A serine at the start of a helix, with a loop on one side and a patch of leucines on the other, marks this site on a putative anti-anti-sigma regulatory factor from Leptospira. The binder is a nanobody. All structures and binding outcomes here are computed predictions, not laboratory measurements.

Target sequence: MNPKVFRLDSVDLNVRIKMVTELTTEKSYLIESNRLDLYSAQGLEEEMTKLFQKGMSVIYIDFSNVEEVSSAVLGLFLYKKVMFQKQGVRLFLINVKPQIQKILKILHLSGHLLP

Starting nanobody: QVQLVESGGGLVQPGGSLRLSCAASGFNLRYYMINWVRQPPGKGLEWVSGIFPIVGYPTYADSVEGRFTIIRDNDKKMVYLQMTSLKTEDTAVYYCAREKNGLFGRGRLDFAVEGQGTQVTVSS

In silico complex, binder last:
Amino acid sequence: MNPKVFRLDSVDLNVRIKMVTELTTEKSYLIESNRLDLYSAQGLEEEMTKLFQKGMSVIYIDFSNVEEVSSAVLGLFLYKKVMFQKQGVRLFLINVKPQIQKILKILHLSGHLLP
Amino acid sequence: QVQLVESGGGLVQPGGSLRLSCAASGFNLRYYMINWVRQPPGKGLEWVSGIFPIVGYPTYADSVEGRFTIIRDNDKKMVYLQMTSLKTEDTAVYYCAREKNGLFGRGRLDFAVEGQGTQVTVSS
Repeated sequence: MNPKVFRLDSVDLNVRIKMVTELTTEKSYLIESNRLDLYSAQGLEEEMTKLFQKGMSVIYIDFSNVEEVSSAVLGLFLYKKVMFQKQGVRLFLINVKPQIQKILKILHLSGHLLP
Repeated sequence: QVQLVESGGGLVQPGGSLRLSCAASGFNLRYYMINWVRQPPGKGLEWVSGIFPIVGYPTYADSVEGRFTIIRDNDKKMVYLQMTSLKTEDTAVYYCAREKNGLFGRGRLDFAVEGQGTQVTVSS
């Protein structure tokens, strides 16, 4: 197995993203899962690749359902934030629950991932 | 057996540079967040920098951002902390630590400090 592609196995990763708000250049996407674990990373990466569209300026990822998140998934969001920024698109997590916000603050990620 | 061994510390002048090394064994380095934490004299542990699993995105405490660089080499099973522009307040024992729990959100963030650490002393 080649871990460079975030595959630990061939299990279908159970992450769904639903577009909730669309303005001309800003879009908001709801994560429907309450747990984003290590196995979610590849499926999430594939879904996030589909979110990019020409002409966008901001992508919001709505964390209102998310109760638990792995370091692998947080790392993925940081990576995608950099990649989208190279395309002129800003990426932010919104509606992040307080317990997760505390972790982001401890790891000095609030300024990177939160609006 | 999971093992993290720190090295590369020493005595340097303010403004100097050092590179710390963390040799990892007993686990696949690619799948775990690895962190540098430090303990200044007479104080508790302070998180310094981390490198996220898989893609290897780095993150830094405000006090070291722009001066320190965390580097992961999965093939050599090494994590480094390149330190530049060192200050007296950087004086501490530095530890390489693996995350204990892969899931955040239950209000817990634990660092597994398992090595002896490596002493960094910044002094005129």

Numbering is sequential along each chain and follows no antibody scheme. Each mutant is built on, and compared with, the best design so far. Only superior mutants pass their replacements on.

## Mutant 1

Q: What comes of changing nanobody threonine 59 to arginine?

A: The score is about level. Both residues hydrogen-bond to the backbone of target Leu107. Arginine also lies against target His108 and Leu109, with no evident benefit.

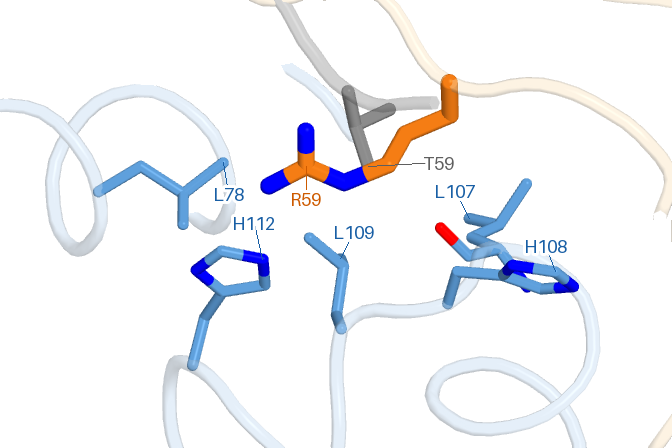
Threonine 59 to arginine near target Leu107, His108 and Leu109, with the old side chain gray, the new orange and target residues blue. Only one of the repeated predictions is pictured each time, with dashes for its possible hydrogen bonds; a bond that most other predictions lack is treated as absent in the text.

## Mutant 2

Q: And nanobody glycine 105 to asparagine?

A: It roughly ties. Either residue only grazes the target. Nanobody Phe104 gains contact with target Ser70, while nanobody Arg106 loses its salt bridge to target Glu68.

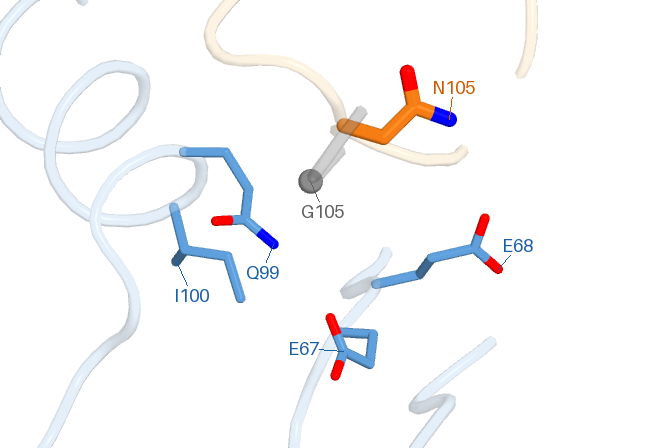
Glycine 105 to asparagine near target Glu67 and Glu68.

## Mutant 3

Q: What about nanobody isoleucine 54 to alanine, phenylalanine 104 to isoleucine and arginine 108 to lysine?

A: The score hardly moves. Ala54 gives up target Phe6, and Lys108 stays peripheral. Ile104 loses target Ser71, Leu74 and Leu107 but keeps Ile103 and the backbone-to-backbone hydrogen bond with Val69, which needs no aromatic ring.

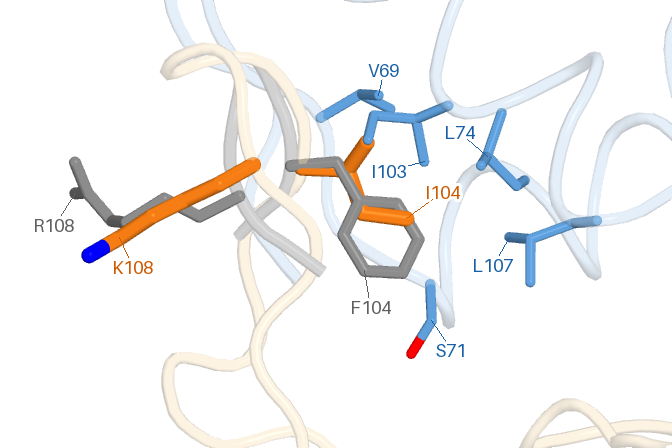
Phenylalanine 104 to isoleucine and arginine 108 to lysine, with target Val69 and Ile103.

## Mutant 4

Q: How do nanobody asparagine 101 to glycine and phenylalanine 104 to leucine fare?

A: They leave the score about unchanged. Position 101 has no lasting contact either way. Leu104 lets go of target Leu74 and Leu107 but retains Ser71, Ile103 and the Val69 bond, suggesting that a smaller hydrophobic group suffices.

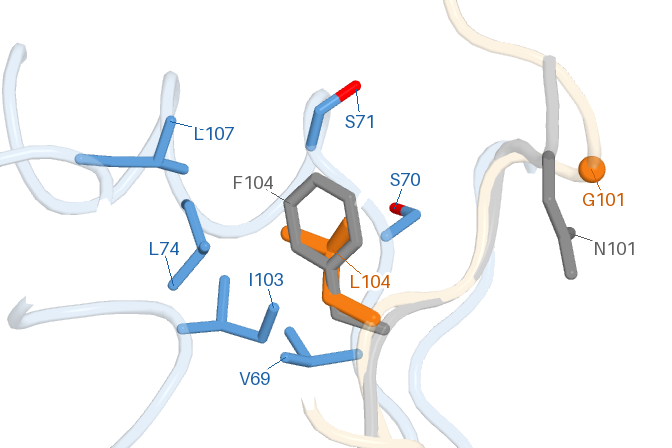
Phenylalanine 104 to leucine and asparagine 101 to glycine, with target Val69, Ser71 and Ile103.

## Mutant 5

Q: What follows from nanobody phenylalanine 52 to tyrosine, tyrosine 57 to leucine and leucine 103 to isoleucine?

A: The mutant is far inferior by the score, with no reliable predicted pose. Phe52 had rested on target Leu74, Gly75, Leu78 and Leu109, where burying a hydroxyl may be costly. Losing the Tyr57 ring or reshaping position 103 could also be responsible.

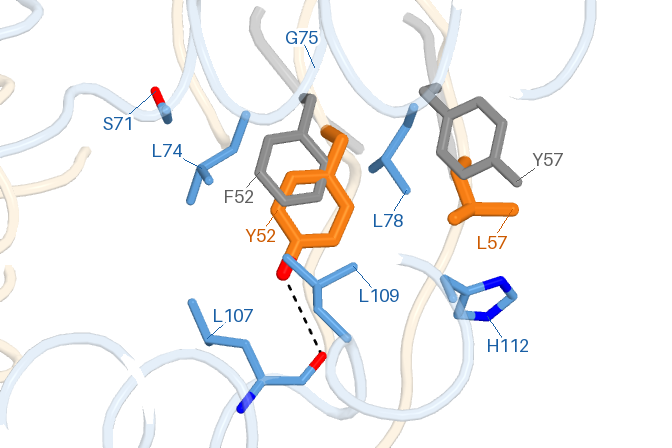
Phenylalanine 52 to tyrosine and tyrosine 57 to leucine, with target Leu74, Leu78 and Leu109.

## Mutant 6

Q: What does nanobody arginine 108 to lysine do alone?

A: It is superior by the score and is kept. Arginine only brushed target Ile103, and lysine makes no stable contact. Nanobody Gly102 gains a backbone hydrogen bond with target Ser71, so the benefit may be indirect.

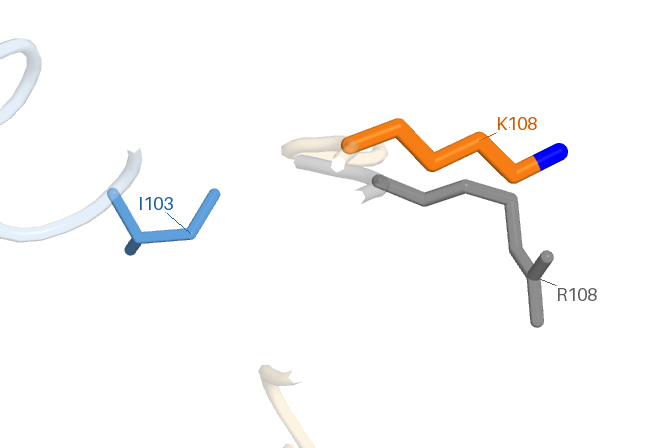
Arginine 108 to lysine near target Ile103.

## Mutant 7

Q: How about nanobody proline 53 to valine?

A: Superior by the score, it becomes the best design so far. Valine gives up proline's contacts with target Ser71 and Ala72, and the Gly102 bond goes too. However, nanobody Arg30 forms a salt bridge with target Glu45, and nanobody Tyr31 meets target Ala41 and Gln42. Removing the rigid proline may let the loop resettle.

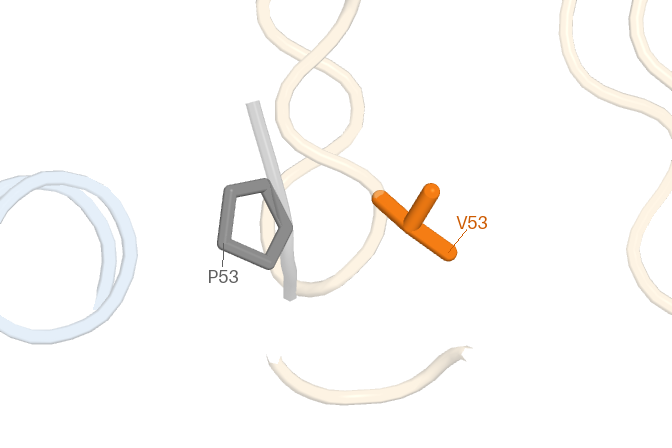
Proline 53 to valine, with the old binder laid onto the new pose.

## Mutant 8

Q: What happens on changing nanobody glutamate 99 to leucine?

A: The result is far inferior by the score. Glutamate hydrogen-bonds to both the backbone and side chain of target Ser71. Leucine still touches the serine but cannot accept hydrogen bonds, which probably explains the drop.

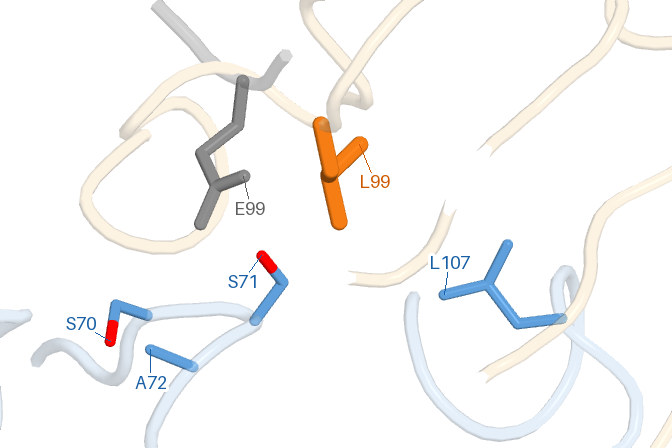
Glutamate 99 to leucine beside target Ser70, Ser71 and Ala72.

## Mutant 9

Q: And nanobody leucine 29 to phenylalanine with leucine 103 to valine?

A: The pair is superior by the score, and both carry forward. Val103 keeps target Asp37, Glu68, Val69 and Ser70 and adds Arg35, while position 29 stays off the interface. Neither replacement is tested alone, so the credit cannot be assigned.

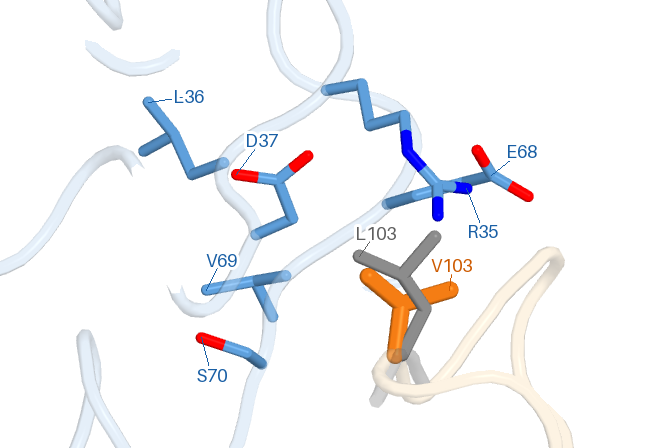
Leucine 103 to valine among target Arg35, Asp37, Glu68 and Val69.

## Mutant 10

Q: What of nanobody tyrosine 32 to arginine, phenylalanine 52 to arginine and asparagine 101 to serine?

A: By the score this is far inferior, and the nanobody cannot be placed with confidence. A plausible cause is the charge at position 52, where a nonpolar ring had covered the target's leucines.

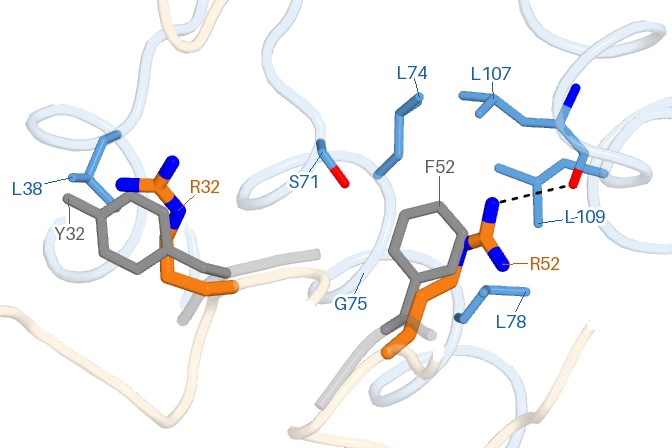
Phenylalanine 52 and tyrosine 32 each to arginine, with target Leu38, Leu74 and Leu78.

## Mutant 11

Q: What does nanobody tyrosine 32 to arginine do by itself?

A: It scores about the same. Arginine leans on target Leu38 as tyrosine did. That points toward Arg52 in the previous mutant, though it does not rule out Ser101 or a combined effect.

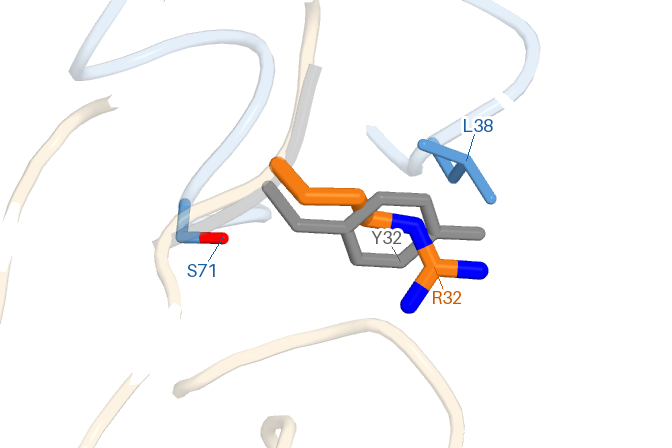
Tyrosine 32 to arginine, with target Leu38 and Ser71.

## Mutant 12

Q: How do nanobody threonine 59 to glutamine, glycine 102 to alanine and glycine 105 to leucine turn out?

A: They are inferior by the score. Gln59 preserves the bond to target Leu107, but nanobody Phe52 loses target Leu78, and nanobody Tyr57 its bond to the backbone of target His108. Replacing two flexible glycines may strain their loop, although no replacement is isolated.

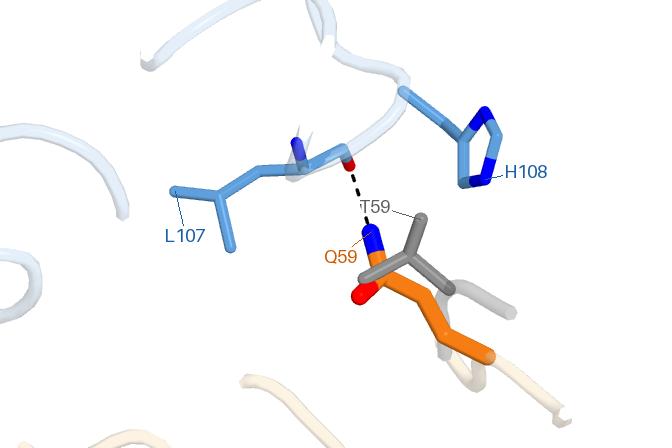
Threonine 59 to glutamine beside target Leu107 and His108.

## Mutant 13

Q: What about nanobody tyrosine 32 to alanine, proline 58 to threonine and phenylalanine 104 to leucine?

A: This mutant is superior by the score, and all three stay. Leu104 keeps the bond to target Val69 and trades target Leu107 for Ser70. Ala32 loses target Leu38. Thr58 has no steady contact, but its neighbour Thr59 gains a hydrogen bond to target His108. Which replacement helps is unresolved.

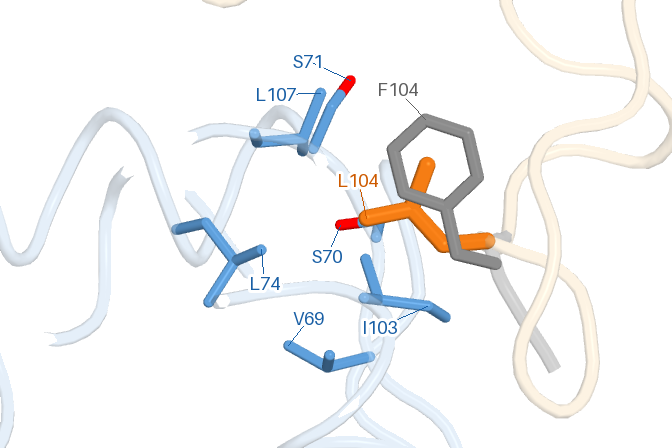
Phenylalanine 104 to leucine near target Val69, Ser70 and Ile103.

## Mutant 14

Q: What comes of nanobody isoleucine 54 to lysine, glutamate 99 to tyrosine and valine 103 to lysine?

A: Together they are far inferior by the score. Tyr99 loses the hydrogen bonds to target Ser71, and Lys103 brings a positive charge near target Arg35. Lys54 pairs with target Glu45, but nanobody Arg30 loses that salt bridge. Each could contribute.

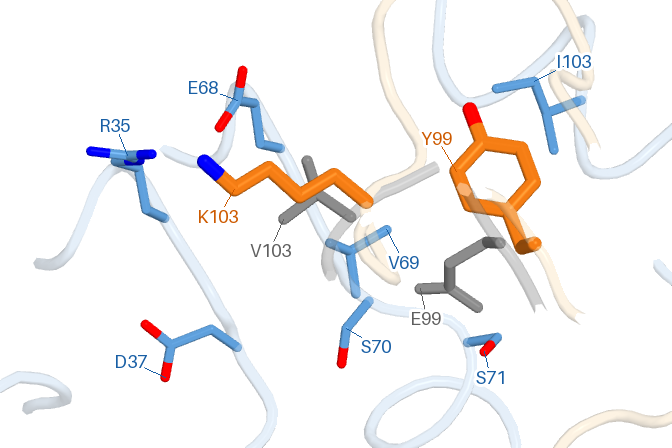
Valine 103 to lysine and glutamate 99 to tyrosine, with target Arg35 and Ser71.

## Mutant 15

Q: And nanobody glutamate 99 to serine?

A: Serine is inferior by the score. Though polar, it seems too short to reproduce glutamate's bonds to target Ser71. Nanobody Gly102 regains its backbone bond to that residue, perhaps softening the loss.

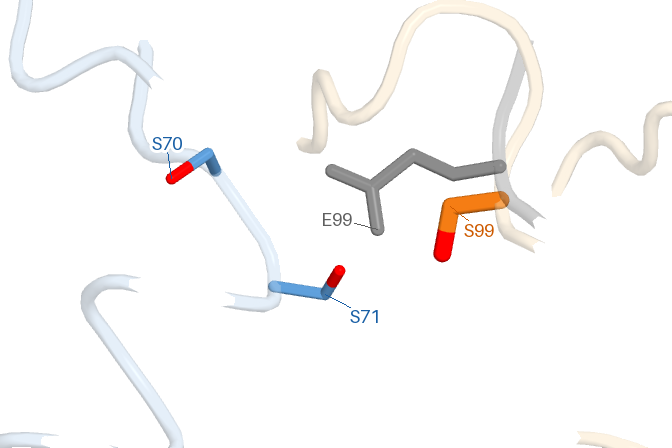
Glutamate 99 to serine near target Ser70 and Ser71.

## Mutant 16

Q: How does nanobody lysine 108 to phenylalanine fare?

A: The two are comparable by the score, so lysine stays. The ring only skims target Ile103 and Ile106, apparently too lightly to matter.

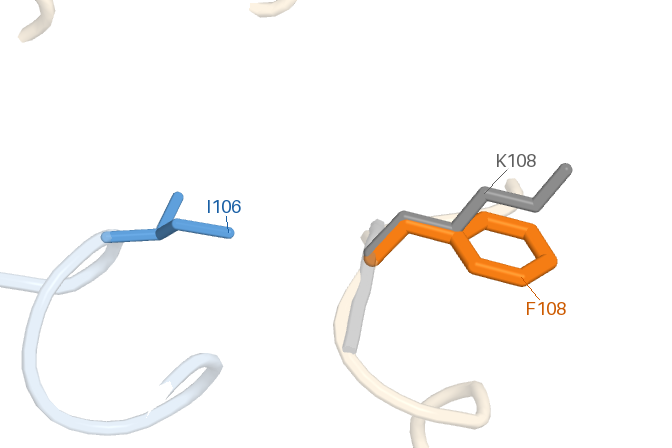
Lysine 108 to phenylalanine near target Ile106.

## What the predictions favor

The best design overall is mutant 13, far superior to the start by the score and with a confidently predicted interface. Its new residues are Phe29, Ala32, Val53, Thr58, Val103, Leu104 and Lys108.

Final nanobody: QVQLVESGGGLVQPGGSLRLSCAASGFNFRYAMINWVRQPPGKGLEWVSGIFVIVGYTTYADSVEGRFTIIRDNDKKMVYLQMTSLKTEDTAVYYCAREKNGVLGRGKLDFAVEGQGTQVTVSS

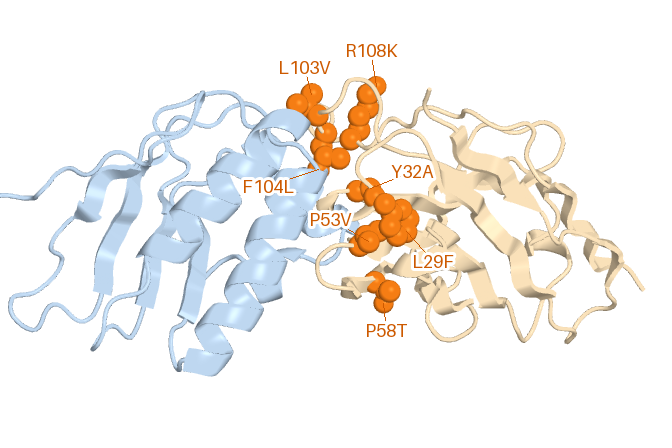
The final complex, with the target pale blue, the nanobody pale orange and side chains that differ from the start as orange spheres.

Most clearly, the predictions favor glutamate at nanobody position 99, with the reach and polarity to hydrogen-bond to target Ser71. They also favor nonpolar cover for the target's Leu74, Leu78 and Leu109, supplied by nanobody Phe52 and Tyr57, though these are only replaced alongside other residues.

Along the target's loops, the favored design has a compact, uncharged residue at nanobody position 103 and a hydrophobic one at 104, whose backbone pairs with target Val69. Nanobody Arg30 offers a positive charge to target Glu45, and position 59 a hydrogen-bond donor to target Leu107.

Avoid replacing the nanobody's Glu99. On the weaker evidence of combined replacements, also avoid a hydroxyl or charge at its position 52, a positive charge at 103, and enlarging both Gly102 and Gly105.